# A nanobody against a glyoxalase-family protein

The site on this glyoxalase/bleomycin resistance protein/dioxygenase poses a problem of mixed chemistry. Its strands carry hydrophobic side chains among acidic ones, with arginines and lysines nearby. A binder has to cover the greasy parts without stranding polar groups or crowding like charges together.

Target sequence: MVKKVDHIGIAVSNLDDALEFYEKVLGMSLQGIEIVEEQKVKVAFLPIGDTEIELLESTDKEGPIAKFIEKKGEGIQHIAYRVDDIEKALEEMRQKGIRLIDEKPRYGAGGAKIAFLHPKSTKGVLVELCQRD

Starting nanobody: QVQLQESGGGLEQPGGSLRLSCATSGVTGDIIFSGWYRQAPGKQRELVATFSKGGTKYYADFVEGRFTISRDNAKNTVYLQMNGLRPEDTAVYYCHAYFRRGGDGPGPSYWGQGTQVTVSS

Here is the predicted structure of the unmutated complex.
Amino acid sequence: MVKKVDHIGIAVSNLDDALEFYEKVLGMSLQGIEIVEEQKVKVAFLPIGDTEIELLESTDKEGPIAKFIEKKGEGIQHIAYRVDDIEKALEEMRQKGIRLIDEKPRYGAGGAKIAFLHPKSTKGVLVELCQRD
Amino acid sequence: QVQLQESGGGLEQPGGSLRLSCATSGVTGDIIFSGWYRQAPGKQRELVATFSKGGTKYYADFVEGRFTISRDNAKNTVYLQMNGLRPEDTAVYYCHAYFRRGGDGPGPSYWGQGTQVTVSS
Repeated sequence: MVKKVDHIGIAVSNLDDALEFYEKVLGMSLQGIEIVEEQKVKVAFLPIGDTEIELLESTDKEGPIAKFIEKKGEGIQHIAYRVDDIEKALEEMRQKGIRLIDEKPRYGAGGAKIAFLHPKSTKGVLVELCQRD
Repeated sequence: QVQLQESGGGLEQPGGSLRLSCATSGVTGDIIFSGWYRQAPGKQRELVATFSKGGTKYYADFVEGRFTISRDNAKNTVYLQMNGLRPEDTAVYYCHAYFRRGGDGPGPSYWGQGTQVTVSS
């Protein structure tokens, strides 16, 4: 089913400020920035080992990242697990009674197919399933 | 082997223009980002512009609408059109490509050798 941690999404209020910490203090390397219009988010990609940190800045005060920060402050917003076949994985989740946010995959940052599971079914963590390729 | 070759740097006056080119050869993987970084003497390398696999462009705030990134897929070439040049734009400009391996996680990134851009003060 899941193979690895694909990435960790971290909500930040200001991407430039966050990048100073991740690049200058932690010594990580920014590989690119992408705006995902349908999610109202600007994403910075910071690989480390075989996974990535994705820093998430909202592009809209009404977007999901802005709302997350308003309610919970900056911090880890979601954890993404890599799967080989996201449609099969979602079907297995349905059969196991897992509550889905996304009934069907959509495209996310970096061109991945993604779907979120509802925190009510995941012990309070926003879980993303992620298929690449 | 993936190779990136920059060209088009040089000396220019404030308000002038330059067009940087980055020819890419040896590509056998999936490029996630193509872009430009710059490094001024004594400073850290910083992102100038990126072009994502999906066609999305991103510019650093200091660009202020003066630079445009573009791609010619037939020539495997990425361009940076630099207008309204300022002395603060003086730096070595590096072409960059970031790859993701299918199924393996983050892939390699590649850098060109750099091209000098100098804007007189």

All structures and outcomes here come from computational prediction and assessment of the interface, with nothing measured.

Numbering runs sequentially along each chain, without an antibody scheme. Target residues are always labelled as such, and all others belong to the binder. Each step mutates the incumbent, the best design so far, and is compared with it.

## The three binding loops

Step 1 changes Ile32 to Asp and Arg101 to Gly, which likely makes the nanobody a tighter binder than the starting design. Position 32, in CDR1, has no lasting contact in either form. Arg101, in CDR3, has none either, while its replacement just reaches target Arg82. Removing a positive charge near that arginine may help, though the mutations cannot be judged separately. Both are carried forward.

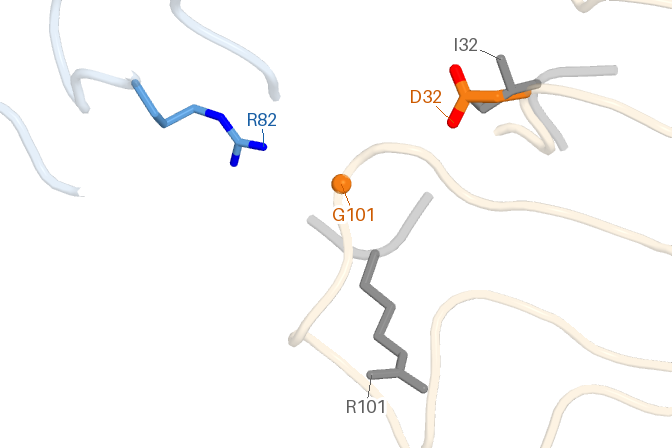
Arg101 to Gly and Ile32 to Asp with target Arg82, showing old side chains in gray, new ones in orange and target residues in blue. Only one of the repeated predictions is pictured each time, with dashes for its possible hydrogen bonds; the text counts only contacts that most of the models share.

Step 2 combines Phe33 to Leu, Ser52 to Ala and Gly107 to Pro, a set predicted to favor binding. Phe33 spreads over target Gln31, Gly32, Ile33 and Phe45, whereas leucine keeps only target Gly32 and Phe45. Ala52, in CDR2, settles against target Glu34, which serine only grazes. Pro107 meets target Pro47, where glycine offers nothing, and may also stiffen CDR3. Nearby, Thr50 gains a hydrogen bond to the backbone of target Ile33, while Thr56 loses one to target Ile35. This variant becomes the incumbent.

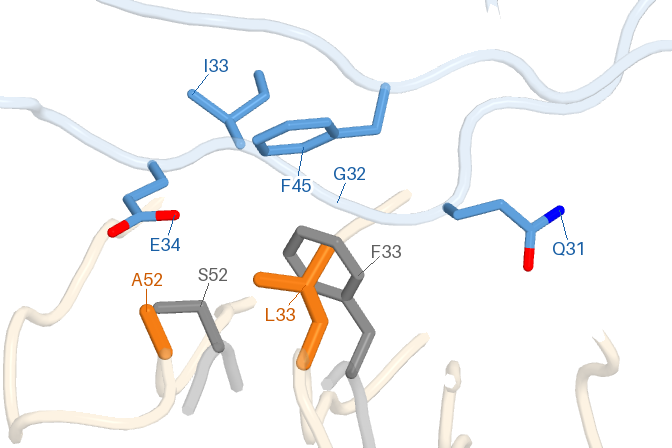
Phe33 to Leu and Ser52 to Ala, with target Gln31, Gly32, Ile33, Glu34 and Phe45.

Step 3 brings Asp30 to Ser, Thr56 to Ser and Lys57 to Thr. If tested, it should come out ahead of the incumbent. Thr56 rests against target Ile35, whereas the smaller serine hydrogen-bonds to that residue's backbone, plausibly the useful change. Thr57 only brushes the same isoleucine, and position 30 stays out of contact. All three mutations are kept.

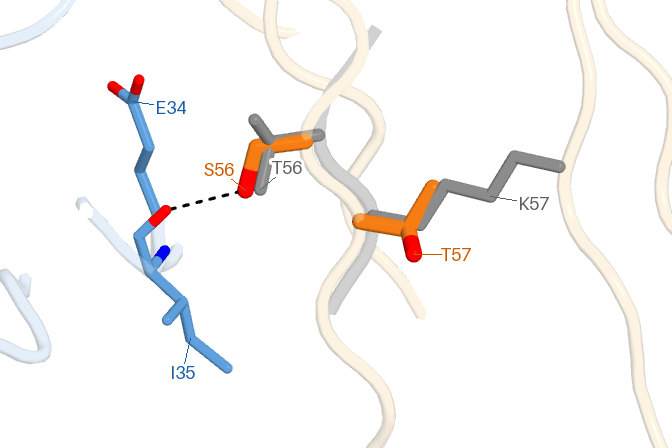
Thr56 to Ser and Lys57 to Thr, with target Glu34 and Ile35.

Step 4 introduces Leu33 to Thr, Pro107 to Gly and Pro108 to Lys, and modelling places it far below the incumbent. The shorter, more polar Thr33 still meets target Gly32 but no longer reaches target Phe45. Gly107 gives up the contact with target Pro47, and Thr50 loses its packing too. Position 108 has no steady partner either way, so lost nonpolar contact is the likelier explanation. The incumbent stays.

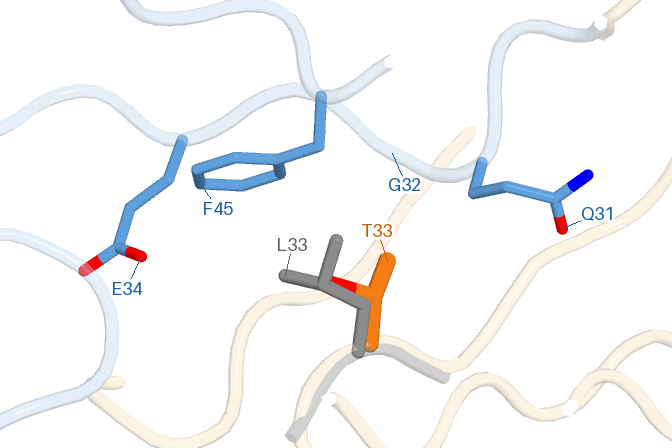
Leu33 to Thr, with target Gln31, Gly32, Glu34 and Phe45.

## The tyrosines and the flanks of CDR3

Step 5 makes Tyr58 to Trp, Tyr98 to Asp and Gly105 to Leu, and predicted affinity falls sharply. The variant cannot be placed reliably on the target, so only the old contacts are informative. Tyr58 lies against target Ile33 and Lys42. Tyr98 covers target Gln31 and Pro47 and hydrogen-bonds to target Glu52. Aspartate there would remove the ring and bring a negative charge toward that glutamate, though either companion mutation could also be responsible.

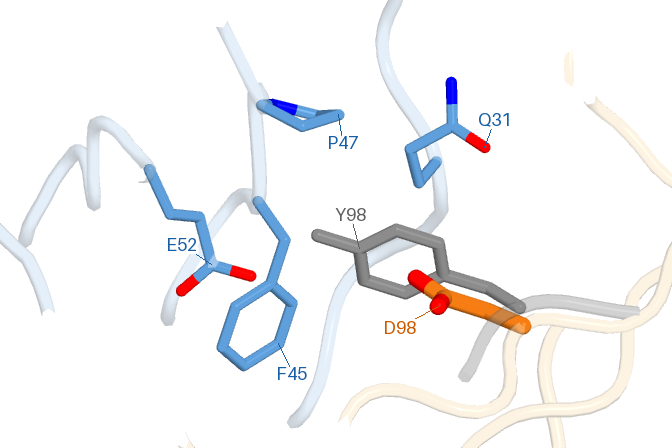
Tyr98 to Asp, overlaid on the incumbent's pose, with target Gln31, Phe45, Pro47 and Glu52.

Step 6 pairs Phe99 to Ser with Ser109 to Gly, likely giving a looser binder than the incumbent. Position 99 has no steady contact before or after. Ser109 hydrogen-bonds to target Gln31, and glycine, lacking a hydroxyl, keeps only a faint contact. Tyr98 picks up target Phe45, but apparently without making good the loss.

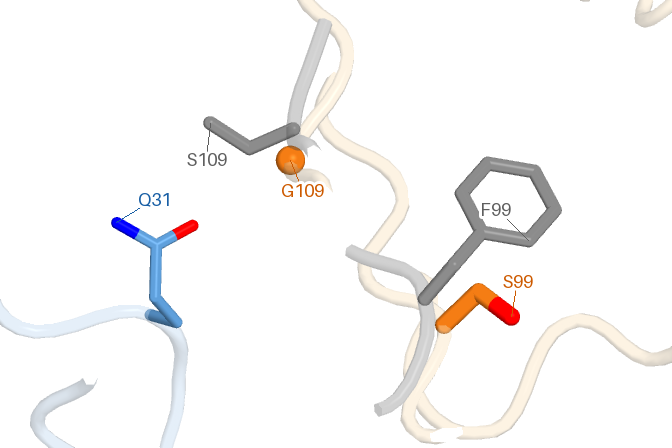
Ser109 to Gly and Phe99 to Ser, with target Gln31.

Step 7 combines Ser34 to Thr with Ser109 to Gly, and the pair is predicted to disfavor binding. Neither residue at position 34 engages the target. The bond from position 109 to target Gln31 disappears again, and Thr50 loses its bond to the target backbone. Two setbacks sharing Ser109 to Gly suggest that its hydroxyl matters, although neither isolates it.

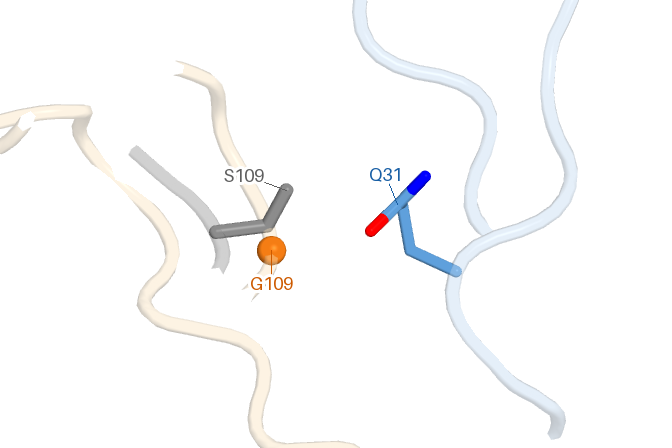
Ser109 to Gly, with target Gln31.

Step 8, with Thr57 to Lys and Tyr98 to His, should finish behind the incumbent if tested. Position 57 skims target Ile35 in both forms. Histidine preserves the tyrosine's contacts with target Gln31 and Pro47 and its hydrogen bond to target Glu52. Elsewhere, new hydrogen bonds appear while Thr50 slips off target Gly32. The contacts do not clearly explain the decline.

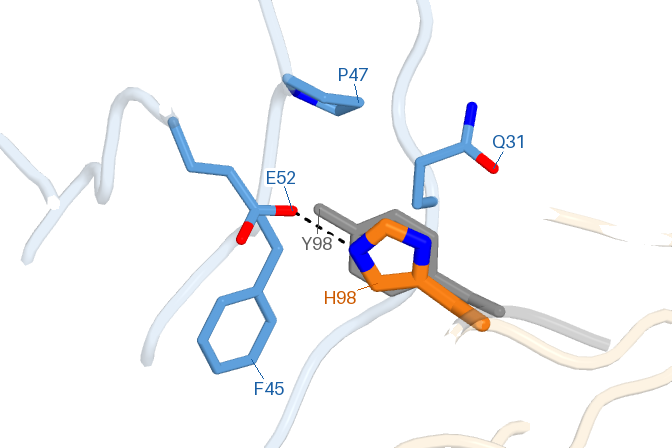
Tyr98 to His, with target Gln31, Phe45, Pro47 and Glu52.

Step 9 changes Tyr58 to Arg, Gly102 to Leu and Gly105 to Pro, and the prediction puts it far below the incumbent. No dependable binding arrangement emerges. Arginine would replace an aromatic ring with a positive charge beside target Lys42. The two glycines sit lightly on the target, Gly102 by target Arg82 and Asp133 and Gly105 by target Lys4 and Asp50, and their flexibility may shape the loop.

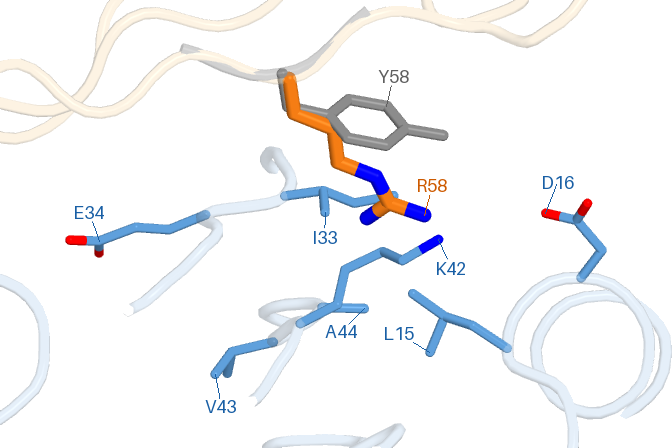
Tyr58 to Arg, overlaid on the incumbent's pose, with target residues including Asp16, Ile33 and Lys42.

With Tyr58 to Gln, Asp104 to Gln and Gly105 to Asp in step 10, computed affinity drops steeply. The complex is again too uncertain to read. Glutamine lacks the flat face that Tyr58 offers target Ile33, and the other mutations move a negative charge along the loop beside target Lys4 and Asp50. Every variant at position 58 also replaces Gly105, so their effects remain entangled.

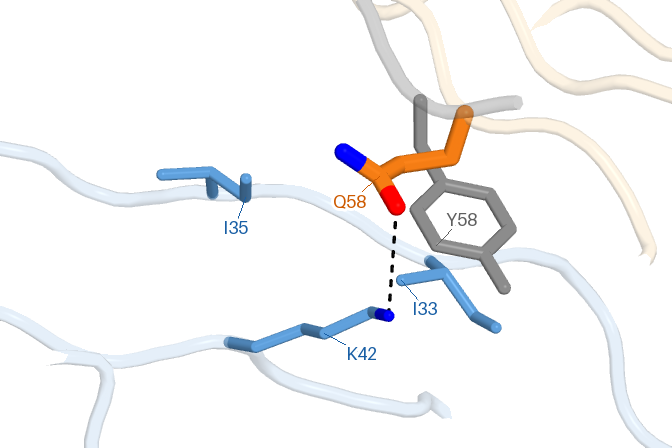
Tyr58 to Gln, with target Ile33, Ile35 and Lys42.

## CDR2 and its neighbors along the target strand

Step 11 introduces Thr50 to Ile, Ser56 to Ala and Ser109 to Tyr, which likely makes a much looser binder. The model finds no convincing placement for it. In the incumbent, these residues hydrogen-bond to the backbone of target Ile33, the backbone of target Ile35 and target Gln31, respectively. Isoleucine and alanine cannot make such side-chain bonds, and tyrosine holds its hydroxyl much farther out, so all three links are at risk.

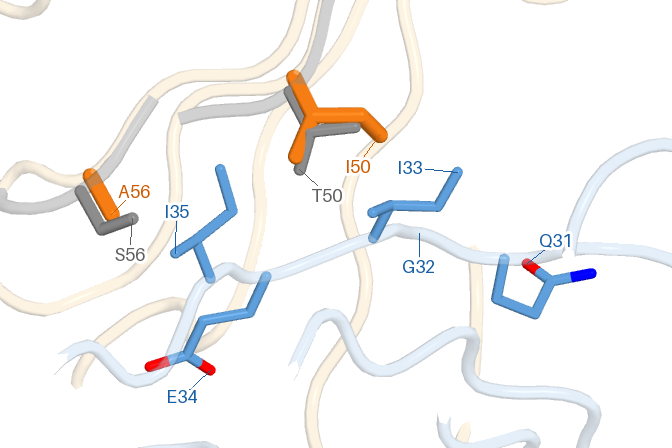
Thr50 to Ile and Ser56 to Ala, with the target stretch from Gln31 to Ile35.

Step 12 pairs Leu33 to Met with Ser56 to Ala and is expected to disfavor binding. Methionine touches target Gly32 and Phe45, as leucine does. Ala56 leans on target Glu34 but forfeits the bond to the backbone of target Ile35, and Thr50 loses packing against target Ile33. The missing serine hydroxyl is the more evident suspect.

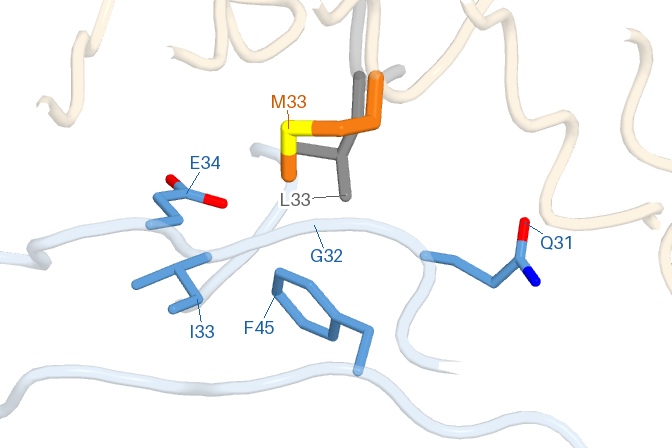
Leu33 to Met, with target Gln31, Gly32, Ile33, Glu34 and Phe45.

Step 13 makes Thr50 to Ser, Ser56 to Gly and Gly102 to Val. In a test, it should trail the incumbent by a wide margin. Its position on the target is unresolved. Ser50 retains a hydroxyl but lacks the methyl that probably helps threonine fit against target Gly32 and Ile33. Gly56 loses its hydroxyl outright, and Val102 may constrain CDR3.

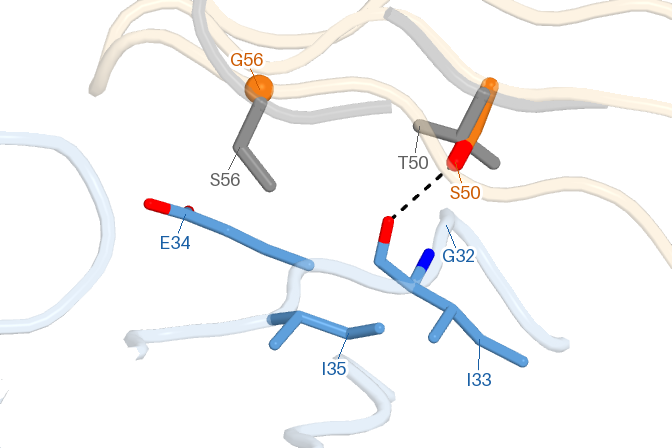
Thr50 to Ser and Ser56 to Gly, with target Gly32, Ile33, Glu34 and Ile35.

Step 14 combines Asp32 to Ser, Thr50 to Ile and Arg100 to Ser, and modelling ranks it far beneath the incumbent. There is no trustworthy complex to inspect. Asp32 merely grazes target Gly110, but Arg100 forms salt bridges with target Glu52 and Glu54, lies against target Phe45 and bonds to the backbone of target Ala109. Serine has neither the charge nor the reach for this. Thr50 also loses its hydroxyl, so the blame cannot be assigned.

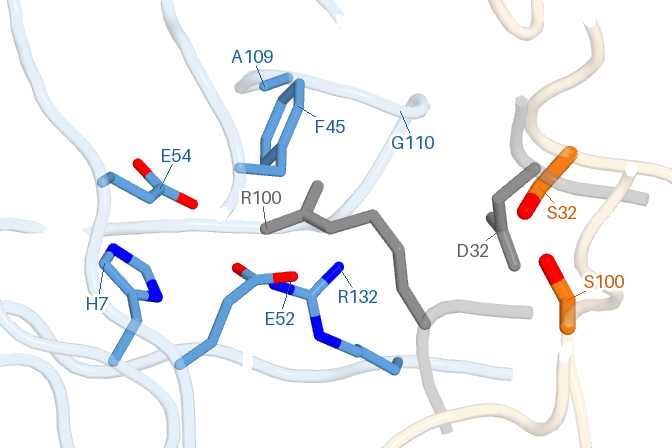
Arg100 to Ser and Asp32 to Ser, overlaid on the incumbent's pose, with target residues including Phe45, Glu52, Glu54 and Ala109.

With Thr50 to Gly and Gly105 to Phe in step 15, expected affinity falls heavily. The prediction again settles on no reliable arrangement. Glycine removes both the packing and the hydrogen bond that Thr50 supplies to the target strand, while phenylalanine adds bulk where CDR3 passes target Lys4 and Asp50. Either could be enough.

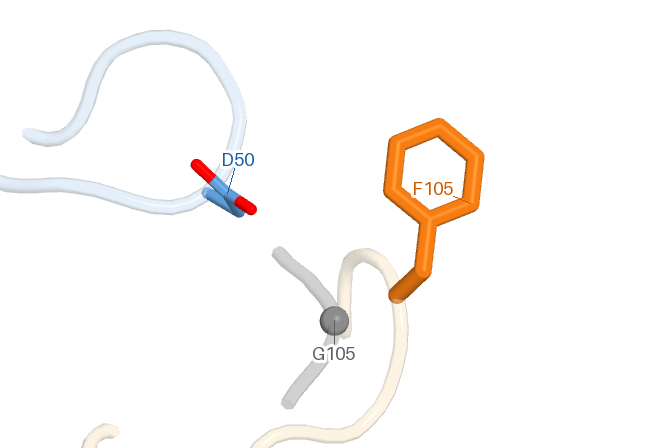
Gly105 to Phe, overlaid on the incumbent's pose, with target Asp50.

## The loops at the charged rim

Step 16 changes Gly29 to Ser and Pro108 to Lys, likely making a tighter binder than the incumbent. Neither position has a steady target contact, before or after. However, the backbones of Arg100 and Gly103 gain hydrogen bonds to target Arg82, and Gly103 also pairs with the backbone of target Arg132. The effect appears indirect, perhaps because removing a proline lets CDR3 resettle. Both mutations are adopted, which also suggests that Lys108 was not the main trouble in step 4.

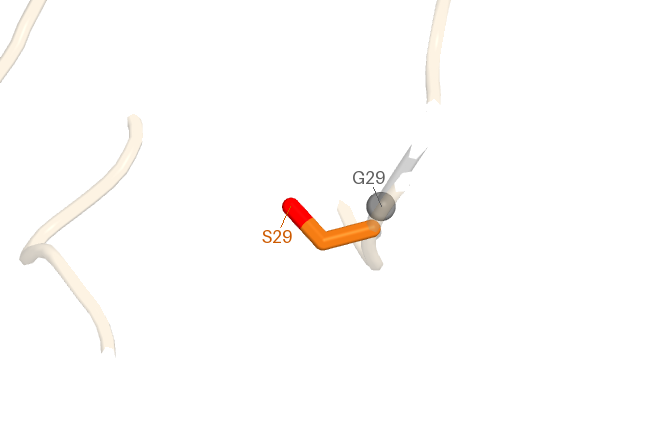
Gly29 to Ser, with no target residue close enough to be drawn.

Step 17 brings Ser56 to Asp, Gly101 to Glu and Gly103 to Ser, together predicted to disfavor binding strongly. Asp56 touches target Glu34 and Ile35, but it loses serine's bond to the backbone and sets like charges side by side. Both glycines bond to target Arg82 through their backbones, and both replacements lose those bonds, along with the link from position 103 to target Arg132. A new salt bridge from Lys53 to target Asp133 apparently cannot compensate.

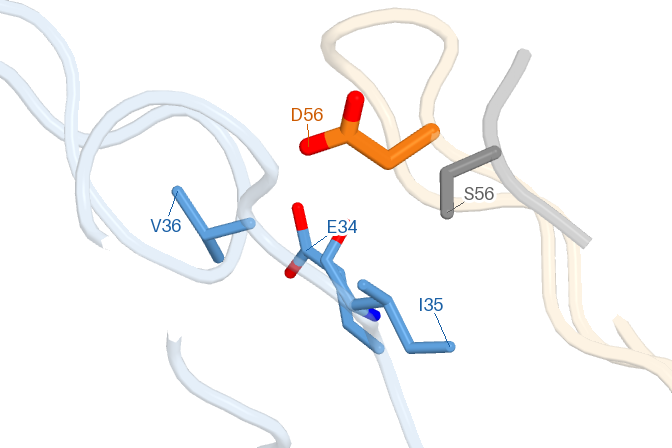
Ser56 to Asp, with target Glu34, Ile35 and Val36.

## The interface as a whole

The best design is the incumbent from step 16, carrying the mutations of steps 1, 2, 3 and 16. It is predicted to bind far better than the starting nanobody, and its interface is modelled with confidence.

Final nanobody: QVQLQESGGGLEQPGGSLRLSCATSGVTSSIDLSGWYRQAPGKQRELVATFAKGGSTYYADFVEGRFTISRDNAKNTVYLQMNGLRPEDTAVYYCHAYFRGGGDGPPKSYWGQGTQVTVSS

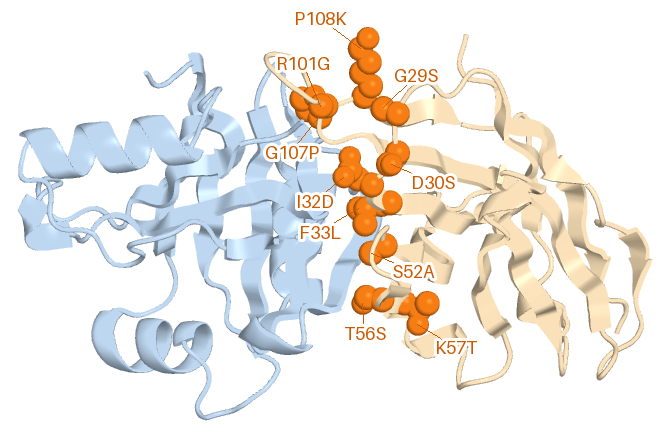
The whole final complex, with the target in pale blue, the binder in pale orange and side chains that differ from the start as orange spheres.

Because mutations always come in groups, each positional preference is an inference. Along the target stretch from Leu30 to Ile35, the predictions favor hydroxyls that reach the backbone: Thr50, Ser56 and the framework residue Tyr37. Ser109 and His96 provide polar partners for target Gln31. Nonpolar cover comes from Leu33 on target Phe45, Leu47 and Tyr58 on target Ile33, Ala52 against target Glu34, and Pro107 on target Pro47.

In CDR3, the predictions favor Tyr98, which combines a ring with a hydrogen bond, and Arg100, whose long, positive side chain reaches target Glu52 and Glu54. Glycines at 101, 102, 103 and 105 seem to let the loop's own backbone approach target Lys4, Arg82 and Arg132. The changes to avoid are those that remove the hydroxyls or the tyrosine rings, shorten the hydrophobic side chain at 33, put acids beside target Glu34 or Glu52, or add bulk to this glycine-rich loop.